The chemical problem at this site is a broad, greasy patch that is not uniformly greasy. Aromatic and aliphatic side chains on the target's strands call for nonpolar partners, but exposed backbone, tyrosine hydroxyls and arginines lie among them and want hydrogen bonds or charge. A binder has to bury the first group without stranding the second.

The target is an OB-fold domain-containing protein from an Alcaligenaceae bacterium, possibly one domain of it. The binder is a nanobody of 120 residues, numbered sequentially along the chain. Structures and binding effects alike are a prediction model's plausible estimates; nothing here was measured.

Target: MPENDLFQSDPYVVAHPRALPFWEASERDCLLLPRCTSCGNAHWYPRSFCPHCHAENIVWRKASGQGHIYASSALRWRGEQYIVAYITLEEGPVMLTNIVECSIEQAAIGEPVAVQFVRIGRGRKVPVFGLNSR

Starting nanobody: QVQLQESGGGSVQAGGSLRLSCVASGSIDSIVAMDWYRQAPGKQRELVAGILGDGGTLYGDFVKGRFTISRDNAKNTVYLQMDSLKPEDTAVYYCAAYGLVVLGQYPSYWGHGTQVTVSS

Modelled complex:
Amino acid sequence: MPENDLFQSDPYVVAHPRALPFWEASERDCLLLPRCTSCGNAHWYPRSFCPHCHAENIVWRKASGQGHIYASSALRWRGEQYIVAYITLEEGPVMLTNIVECSIEQAAIGEPVAVQFVRIGRGRKVPVFGLNSR
Amino acid sequence: QVQLQESGGGSVQAGGSLRLSCVASGSIDSIVAMDWYRQAPGKQRELVAGILGDGGTLYGDFVKGRFTISRDNAKNTVYLQMDSLKPEDTAVYYCAAYGLVVLGQYPSYWGHGTQVTVSS
Repeated sequence: MPENDLFQSDPYVVAHPRALPFWEASERDCLLLPRCTSCGNAHWYPRSFCPHCHAENIVWRKASGQGHIYASSALRWRGEQYIVAYITLEEGPVMLTNIVECSIEQAAIGEPVAVQFVRIGRGRKVPVFGLNSR
Repeated sequence: QVQLQESGGGSVQAGGSLRLSCVASGSIDSIVAMDWYRQAPGKQRELVAGILGDGGTLYGDFVKGRFTISRDNAKNTVYLQMDSLKPEDTAVYYCAAYGLVVLGQYPSYWGHGTQVTVSS
């Protein structure tokens, strides 16, 4: 499916055009983060200014895809259990995501995680995280 | 569909306190997390605080212990207690929620915002 059709039909992508490189890279199994070249800090949510130093020198950089669980919670919905977590990425930013292929007990605070990419139905790929100690 | 309604904004002098509320309604069984964001004049929207269903919390660095996010699941309401307010906290505060999108990186639902004005 052409990437243009995937993104134009997705309300998240349309509403947040500054984040388009993130979703394009996700189709190639690559996690990108915005990074300020003036102070060196990465951040999340994408912006035109660095939230740390207010400089406008923002570039997209490949992230390692590594991090650890800062907080996690399980949600049961229609008979299935989902794990949601705030994770601290190796580069510093905190991101809300899903933890997959484990139990809530295994997804404990501090556990190392690594990114993987899944397709939501017939739509775009999104990053999720799994435990690193597999 | 989820609807979010903020309340509790207003004007206060520096050093004062306000408590913002956000009531969620509609298809709320699938909300996985709720956030407060703010947008000051001439600035971009920034995360203030977030809360997970089991109470896990996250705060923006500028909060420095002055704000507390909490949740009352029986009322489907999230609160932001703001203490020691500074003129720099003047902004429109938005409630936001993540729907049951297993893989979402952005809030799915946004409130209309409530104005907080802190005078010196």

In the starting model, CDR1 and CDR2 met the target's strands: binder Val32 lay against target Leu75 and Val84, and binder Leu52 against target Ala71, Ser72, Ser73 and Tyr86. In CDR3, binder Leu100 sat among target Leu75, Trp77 and Tyr82, while the backbone of binder Val102 hydrogen-bonded to target Asn98. This design was the first template.

## Round 1: Leu100Phe/Val102Gly

Leu100Phe and Val102Gly, both in CDR3, weakened the modelled interaction, so the template stayed. Leu100 had filled a pocket lined by target Leu75, Trp77 and Tyr82, and Val102 had paired with target Asn98 through its backbone. The variant's placement was uncertain, so its contacts cannot explain the loss or divide it between the two substitutions.

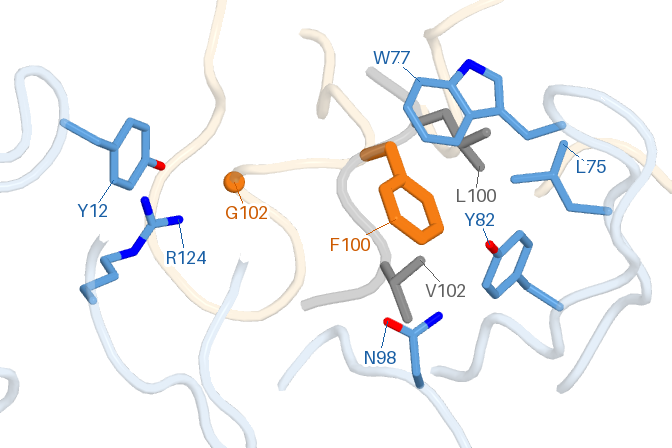
Leu100Phe/Val102Gly, with old side chains gray, new ones orange and target residues, including Leu75, Trp77, Tyr82 and Asn98, blue. These views use one predicted model apiece and draw its polar contacts as dashes; the text follows the consensus of the predictions, so the two can differ.

## Round 2: Leu52His

The CDR2 substitution Leu52His was predicted to diminish binding greatly, and the template was kept. Leu52 had nestled against target Ala71, Ser72, Ser73 and Tyr86. The model gave no reliable position for His52; a likely reason for the drop is that a polar ring replaced a purely greasy side chain.

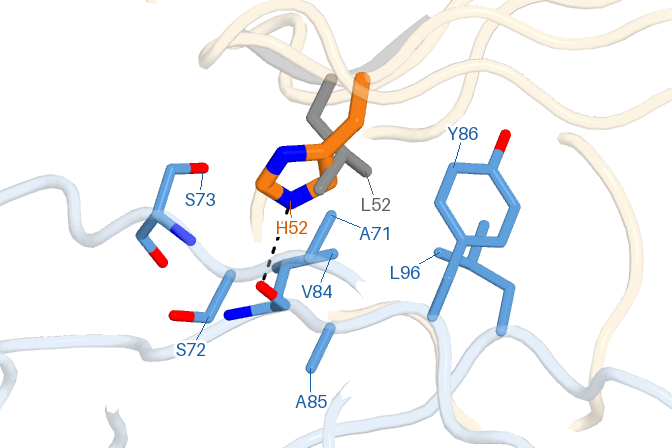
Leu52His beside target Ala71, Ser72, Ser73 and Tyr86.

## Round 3: Leu52Tyr

With Leu52Tyr at the same CDR2 position, the modelled interface deteriorated badly, and the template did not change. The same four target residues had surrounded Leu52. Tyr52 had no trustworthy placement either, but its larger, hydroxyl-bearing ring may have suited the space poorly.

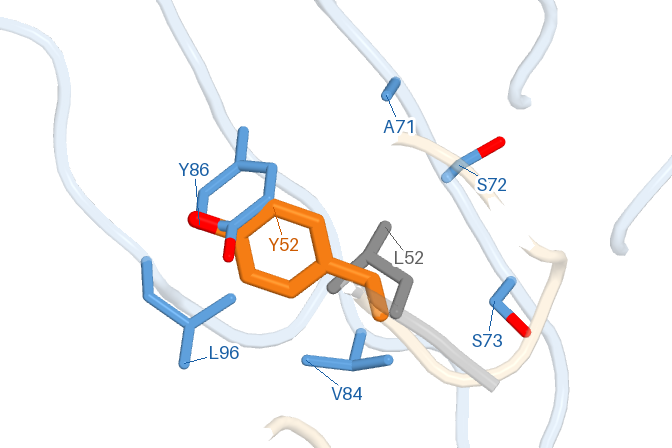
Leu52Tyr laid onto the earlier design's pose, near target Ala71, Ser72, Ser73 and Tyr86.

## Round 4: Ile31Leu/Val102Tyr

Ile31Leu in CDR1 together with Val102Tyr in CDR3 made the modelled interaction weaker, and the template was retained. Ile31 had made only marginal contact with target Leu75, whereas Val102 held its backbone hydrogen bond to target Asn98. Bulk at position 102 is a possible culprit, but the pair was not separated and the new pose was unclear.

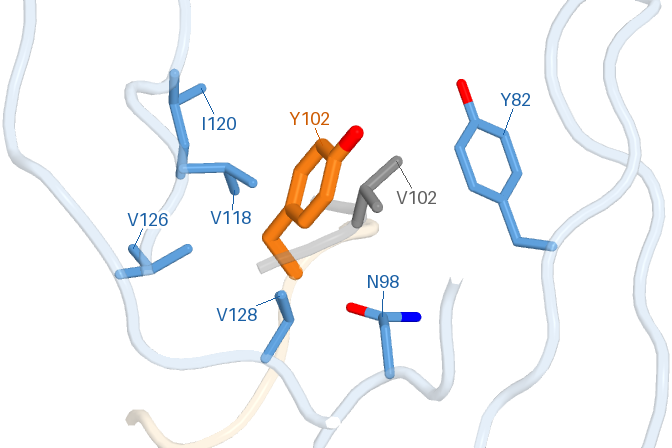
Val102Tyr, with target Asn98, Ile120 and Val126 among the neighbors.

## Round 5: Val32Lys/Tyr98Phe

Val32Lys in CDR1 and Tyr98Phe in CDR3 were predicted to diminish binding by a large margin; the template stood. Val32 had touched target Leu75 and Val84, and Tyr98 had rested on target Leu96. A charged lysine facing two aliphatic residues is a plausible cause, although no dependable pose confirmed it and Tyr98Phe changed as well.

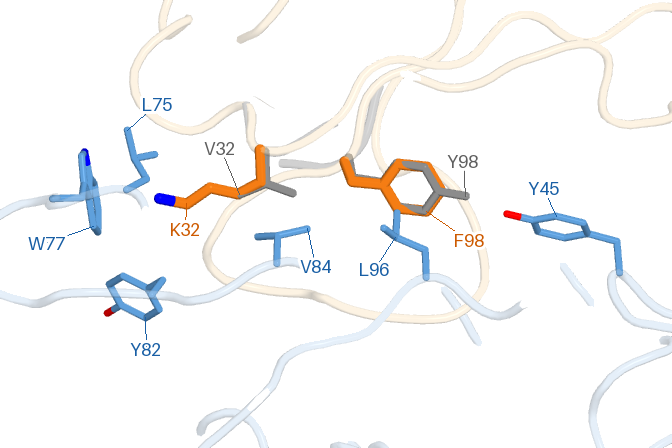
Val32Lys/Tyr98Phe near target Leu75, Val84 and Leu96.

## Round 6: Leu103Trp

Leu103Trp, in CDR3, improved the modelled interface and became the new template. Leu103 had contacted only target Ile120; Trp103 reached target Ile120, Arg124 and Val126. The larger aromatic surface probably accounts for the wider contact.

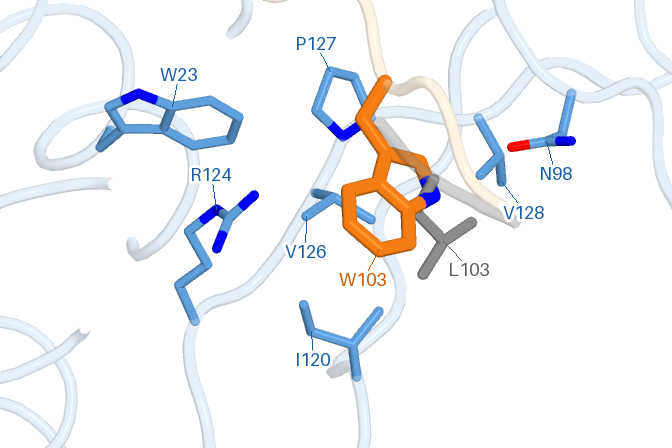
Leu103Trp with target Ile120, Arg124 and Val126.

## Round 7: Ser30Asp/Tyr98Asp

Ser30Asp in CDR1 and Tyr98Asp in CDR3 left the modelled interaction far weaker, so the Trp103 template was kept. Ser30 had sat against target Trp77, while Tyr98 had packed on target Leu96 and hydrogen-bonded to target Tyr45. Two new negative charges beside largely nonpolar neighbors may have been costly, but the pose was unsure and the pair hides which mattered more.

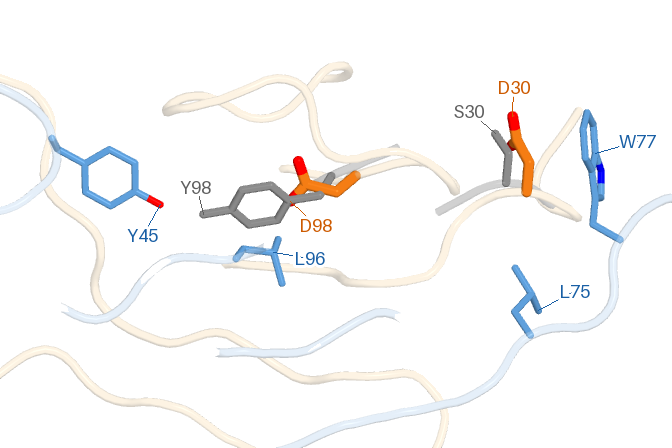
Ser30Asp/Tyr98Asp beside target Tyr45, Trp77 and Leu96.

## Round 8: Asp54Asn/Ser108Glu

Asp54Asn in CDR2 and Ser108Glu in CDR3 were predicted to boost binding, and both were carried into the template. Asp54 had touched target Ser73 and bonded to it through its own backbone. Asn54 kept both contacts, and its side chain added a hydrogen bond to the backbone of target Ser72. Neither Ser108 nor Glu108 had a steady target contact. The new bond may have helped, but Glu108 was not tested separately.

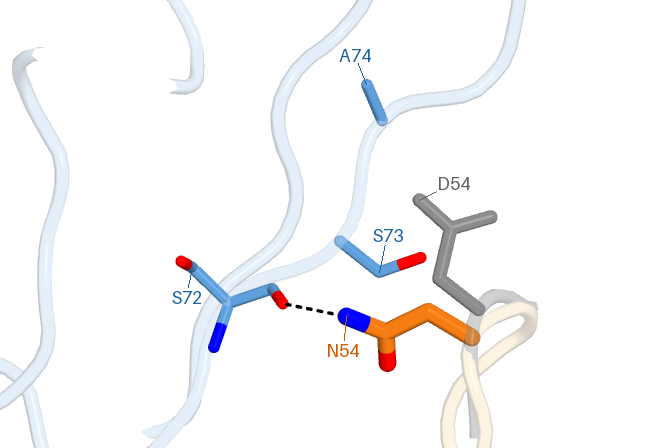
Asp54Asn at target Ser72 and Ser73.

## Round 9: Ala33Ser/Leu100Phe

Ala33Ser in CDR1 with Leu100Phe in CDR3 made the modelled interface much worse; the template was unchanged. Phe100 still met target Leu75, Trp77 and Tyr82, as Leu100 had. Ser33 brushed target Tyr86 and Leu96, where Ala33 had grazed only Leu96, and binder Trp103 gained target Trp23. These contacts do not explain the decline.

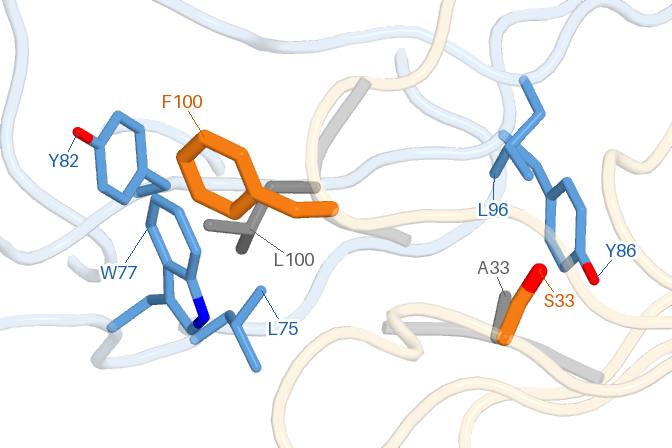
Ala33Ser/Leu100Phe near target Leu75, Trp77, Tyr82 and Tyr86.

## Round 10: Asp35Asn/Leu100Tyr

Asp35Asn in CDR1 and Leu100Tyr in CDR3 sharply diminished predicted binding, and the template remained. Asn35 hydrogen-bonded to target Tyr86, which Asp35 had scarcely met. Tyr100, however, kept target Tyr82 but lost Leu75 and Trp77. That lost nonpolar contact may have outweighed the new bond, though the two substitutions were never split.

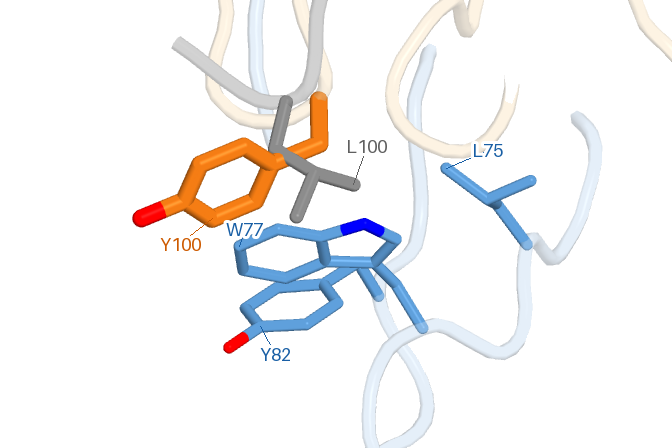
Leu100Tyr among target Leu75, Trp77 and Tyr82.

## Round 11: Leu100Phe

Leu100Phe on its own caused a large deterioration in the modelled interface, leaving the template as it was. Phe100 touched target Trp77 but no longer Leu75 or Tyr82. Contacts gained elsewhere, including one from binder Asp35 to target Tyr86, did not make up for this. The bulkier aromatic ring probably fitted less well than leucine.

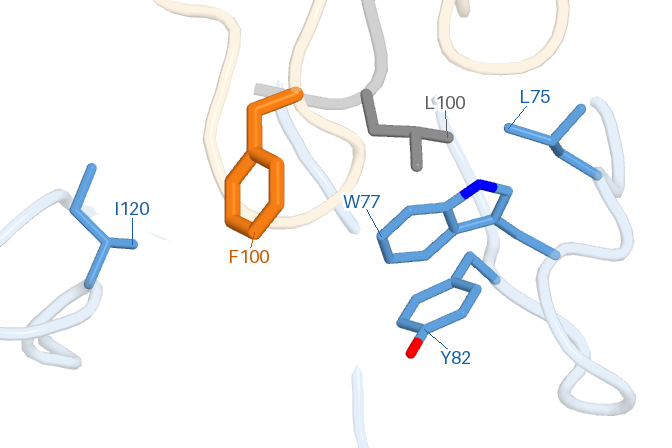
Leu100Phe with target Leu75, Trp77 and Tyr82.

## Round 12: Tyr98Thr/Trp103Leu

Tyr98Thr and Trp103Leu, both in CDR3, strengthened the modelled interaction, and both entered the template. Thr98 stayed against target Leu96. Leu103, the original residue restored, gave up Trp103's contacts with target Ile120, Val126 and Val128, but packed on target Tyr12 and formed a backbone hydrogen bond to target Arg124. The smaller pair may have let the loop settle differently; neither change can claim the gain alone.

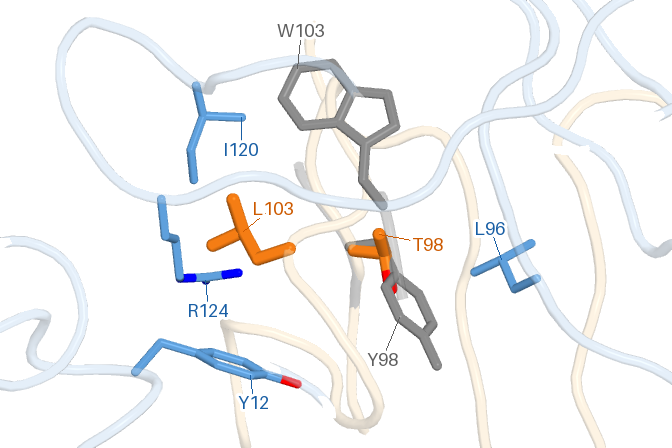
Tyr98Thr/Trp103Leu, the old binder laid onto the new pose, with target Tyr12, Leu96 and Arg124.

## Round 13: Ser30Asn/Leu52Tyr

Ser30Asn in CDR1 and Leu52Tyr in CDR2 were predicted to weaken binding severely, so the template held. Asn30 kept Ser30's contact with target Trp77. Tyr52 met target Tyr45 and Tyr86 but lost Ala71, Ser72 and Ser73. The whole pose shifted, and the backbone hydrogen bond from binder Ile51 to target Tyr86 disappeared, perhaps because the larger ring could not fit as Leu52 had.

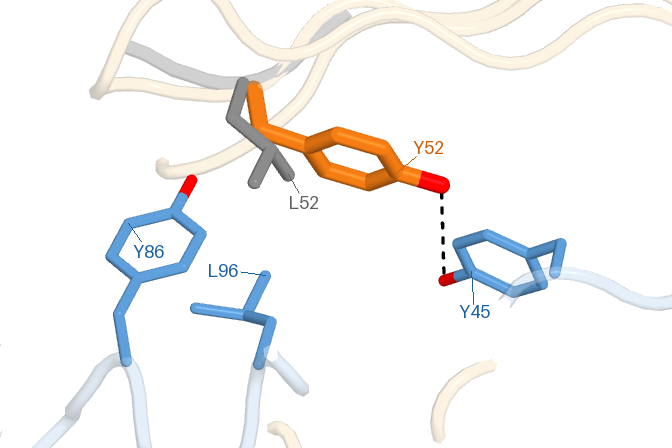
Leu52Tyr, the old binder laid onto the new pose, with target Tyr45 and Tyr86.

## Round 14: Val32Thr

Val32Thr, in CDR1, improved the modelled interface, and Thr32 joined the template. Thr32 touched target Leu75 and Val84, just as Val32 had. Threonine is close to valine in size, which may explain why the contacts survived, but they do not show where the gain came from.

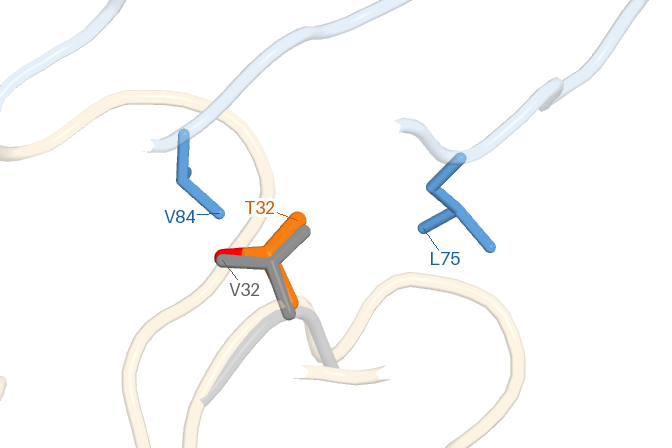
Val32Thr against target Leu75 and Val84.

## Round 15: Val102Phe

Val102Phe, in CDR3, left the modelled interaction much weaker, and the template was not altered. Val102 had packed on target Leu96 and Thr97 and hydrogen-bonded through its backbone to target Asn98. Phe102 only skimmed Leu96 and Asn98, and binder Leu100 lost its own backbone bond to Asn98. The larger side chain probably disturbed this stretch of the loop.

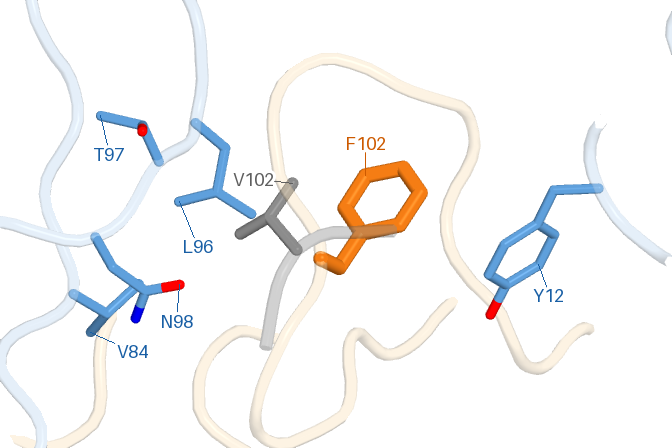
Val102Phe near target Leu96, Thr97 and Asn98.

## The final design

The best design was the Round 14 template, predicted to bind far better than the start. It differs by Val32Thr, Asp54Asn, Tyr98Thr and Ser108Glu; position 103 is leucine again.

Final nanobody: QVQLQESGGGSVQAGGSLRLSCVASGSIDSITAMDWYRQAPGKQRELVAGILGNGGTLYGDFVKGRFTISRDNAKNTVYLQMDSLKPEDTAVYYCAATGLVVLGQYPEYWGHGTQVTVSS

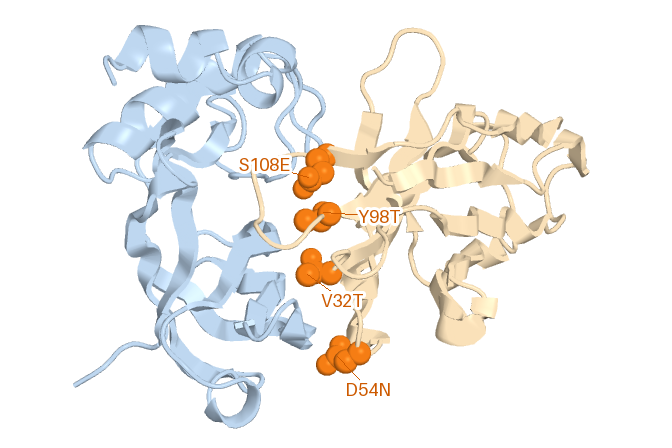
The whole modelled complex, target pale blue and binder pale orange, with the changed side chains as orange spheres.

## What this target wants from a binder

The predictions favor compact, nonpolar side chains at the core. Leucine belongs at position 52, against target Ala71 to Ser73 and Tyr86: histidine and tyrosine both fared far worse. Leucine also suits position 100, near target Trp77 and Tyr82; phenylalanine failed there alone, and tyrosine in a pair. Valine is favored at 102, where phenylalanine alone was costly, and glycine and tyrosine lost in pairs.

Position 32 wants a small side chain, with threonine ahead of valine; lysine did badly, though only in a pair. Asparagine at 54 offers a hydrogen bond to the backbone of target Ser72, but its benefit is tied to Glu108. Position 103 depends on its surroundings: tryptophan beat leucine beside Tyr98, yet leucine with Thr98 did better still.

Things to avoid are extra bulk at 52, 100 and 102 and, more tentatively, charge at 30, 32 and 98.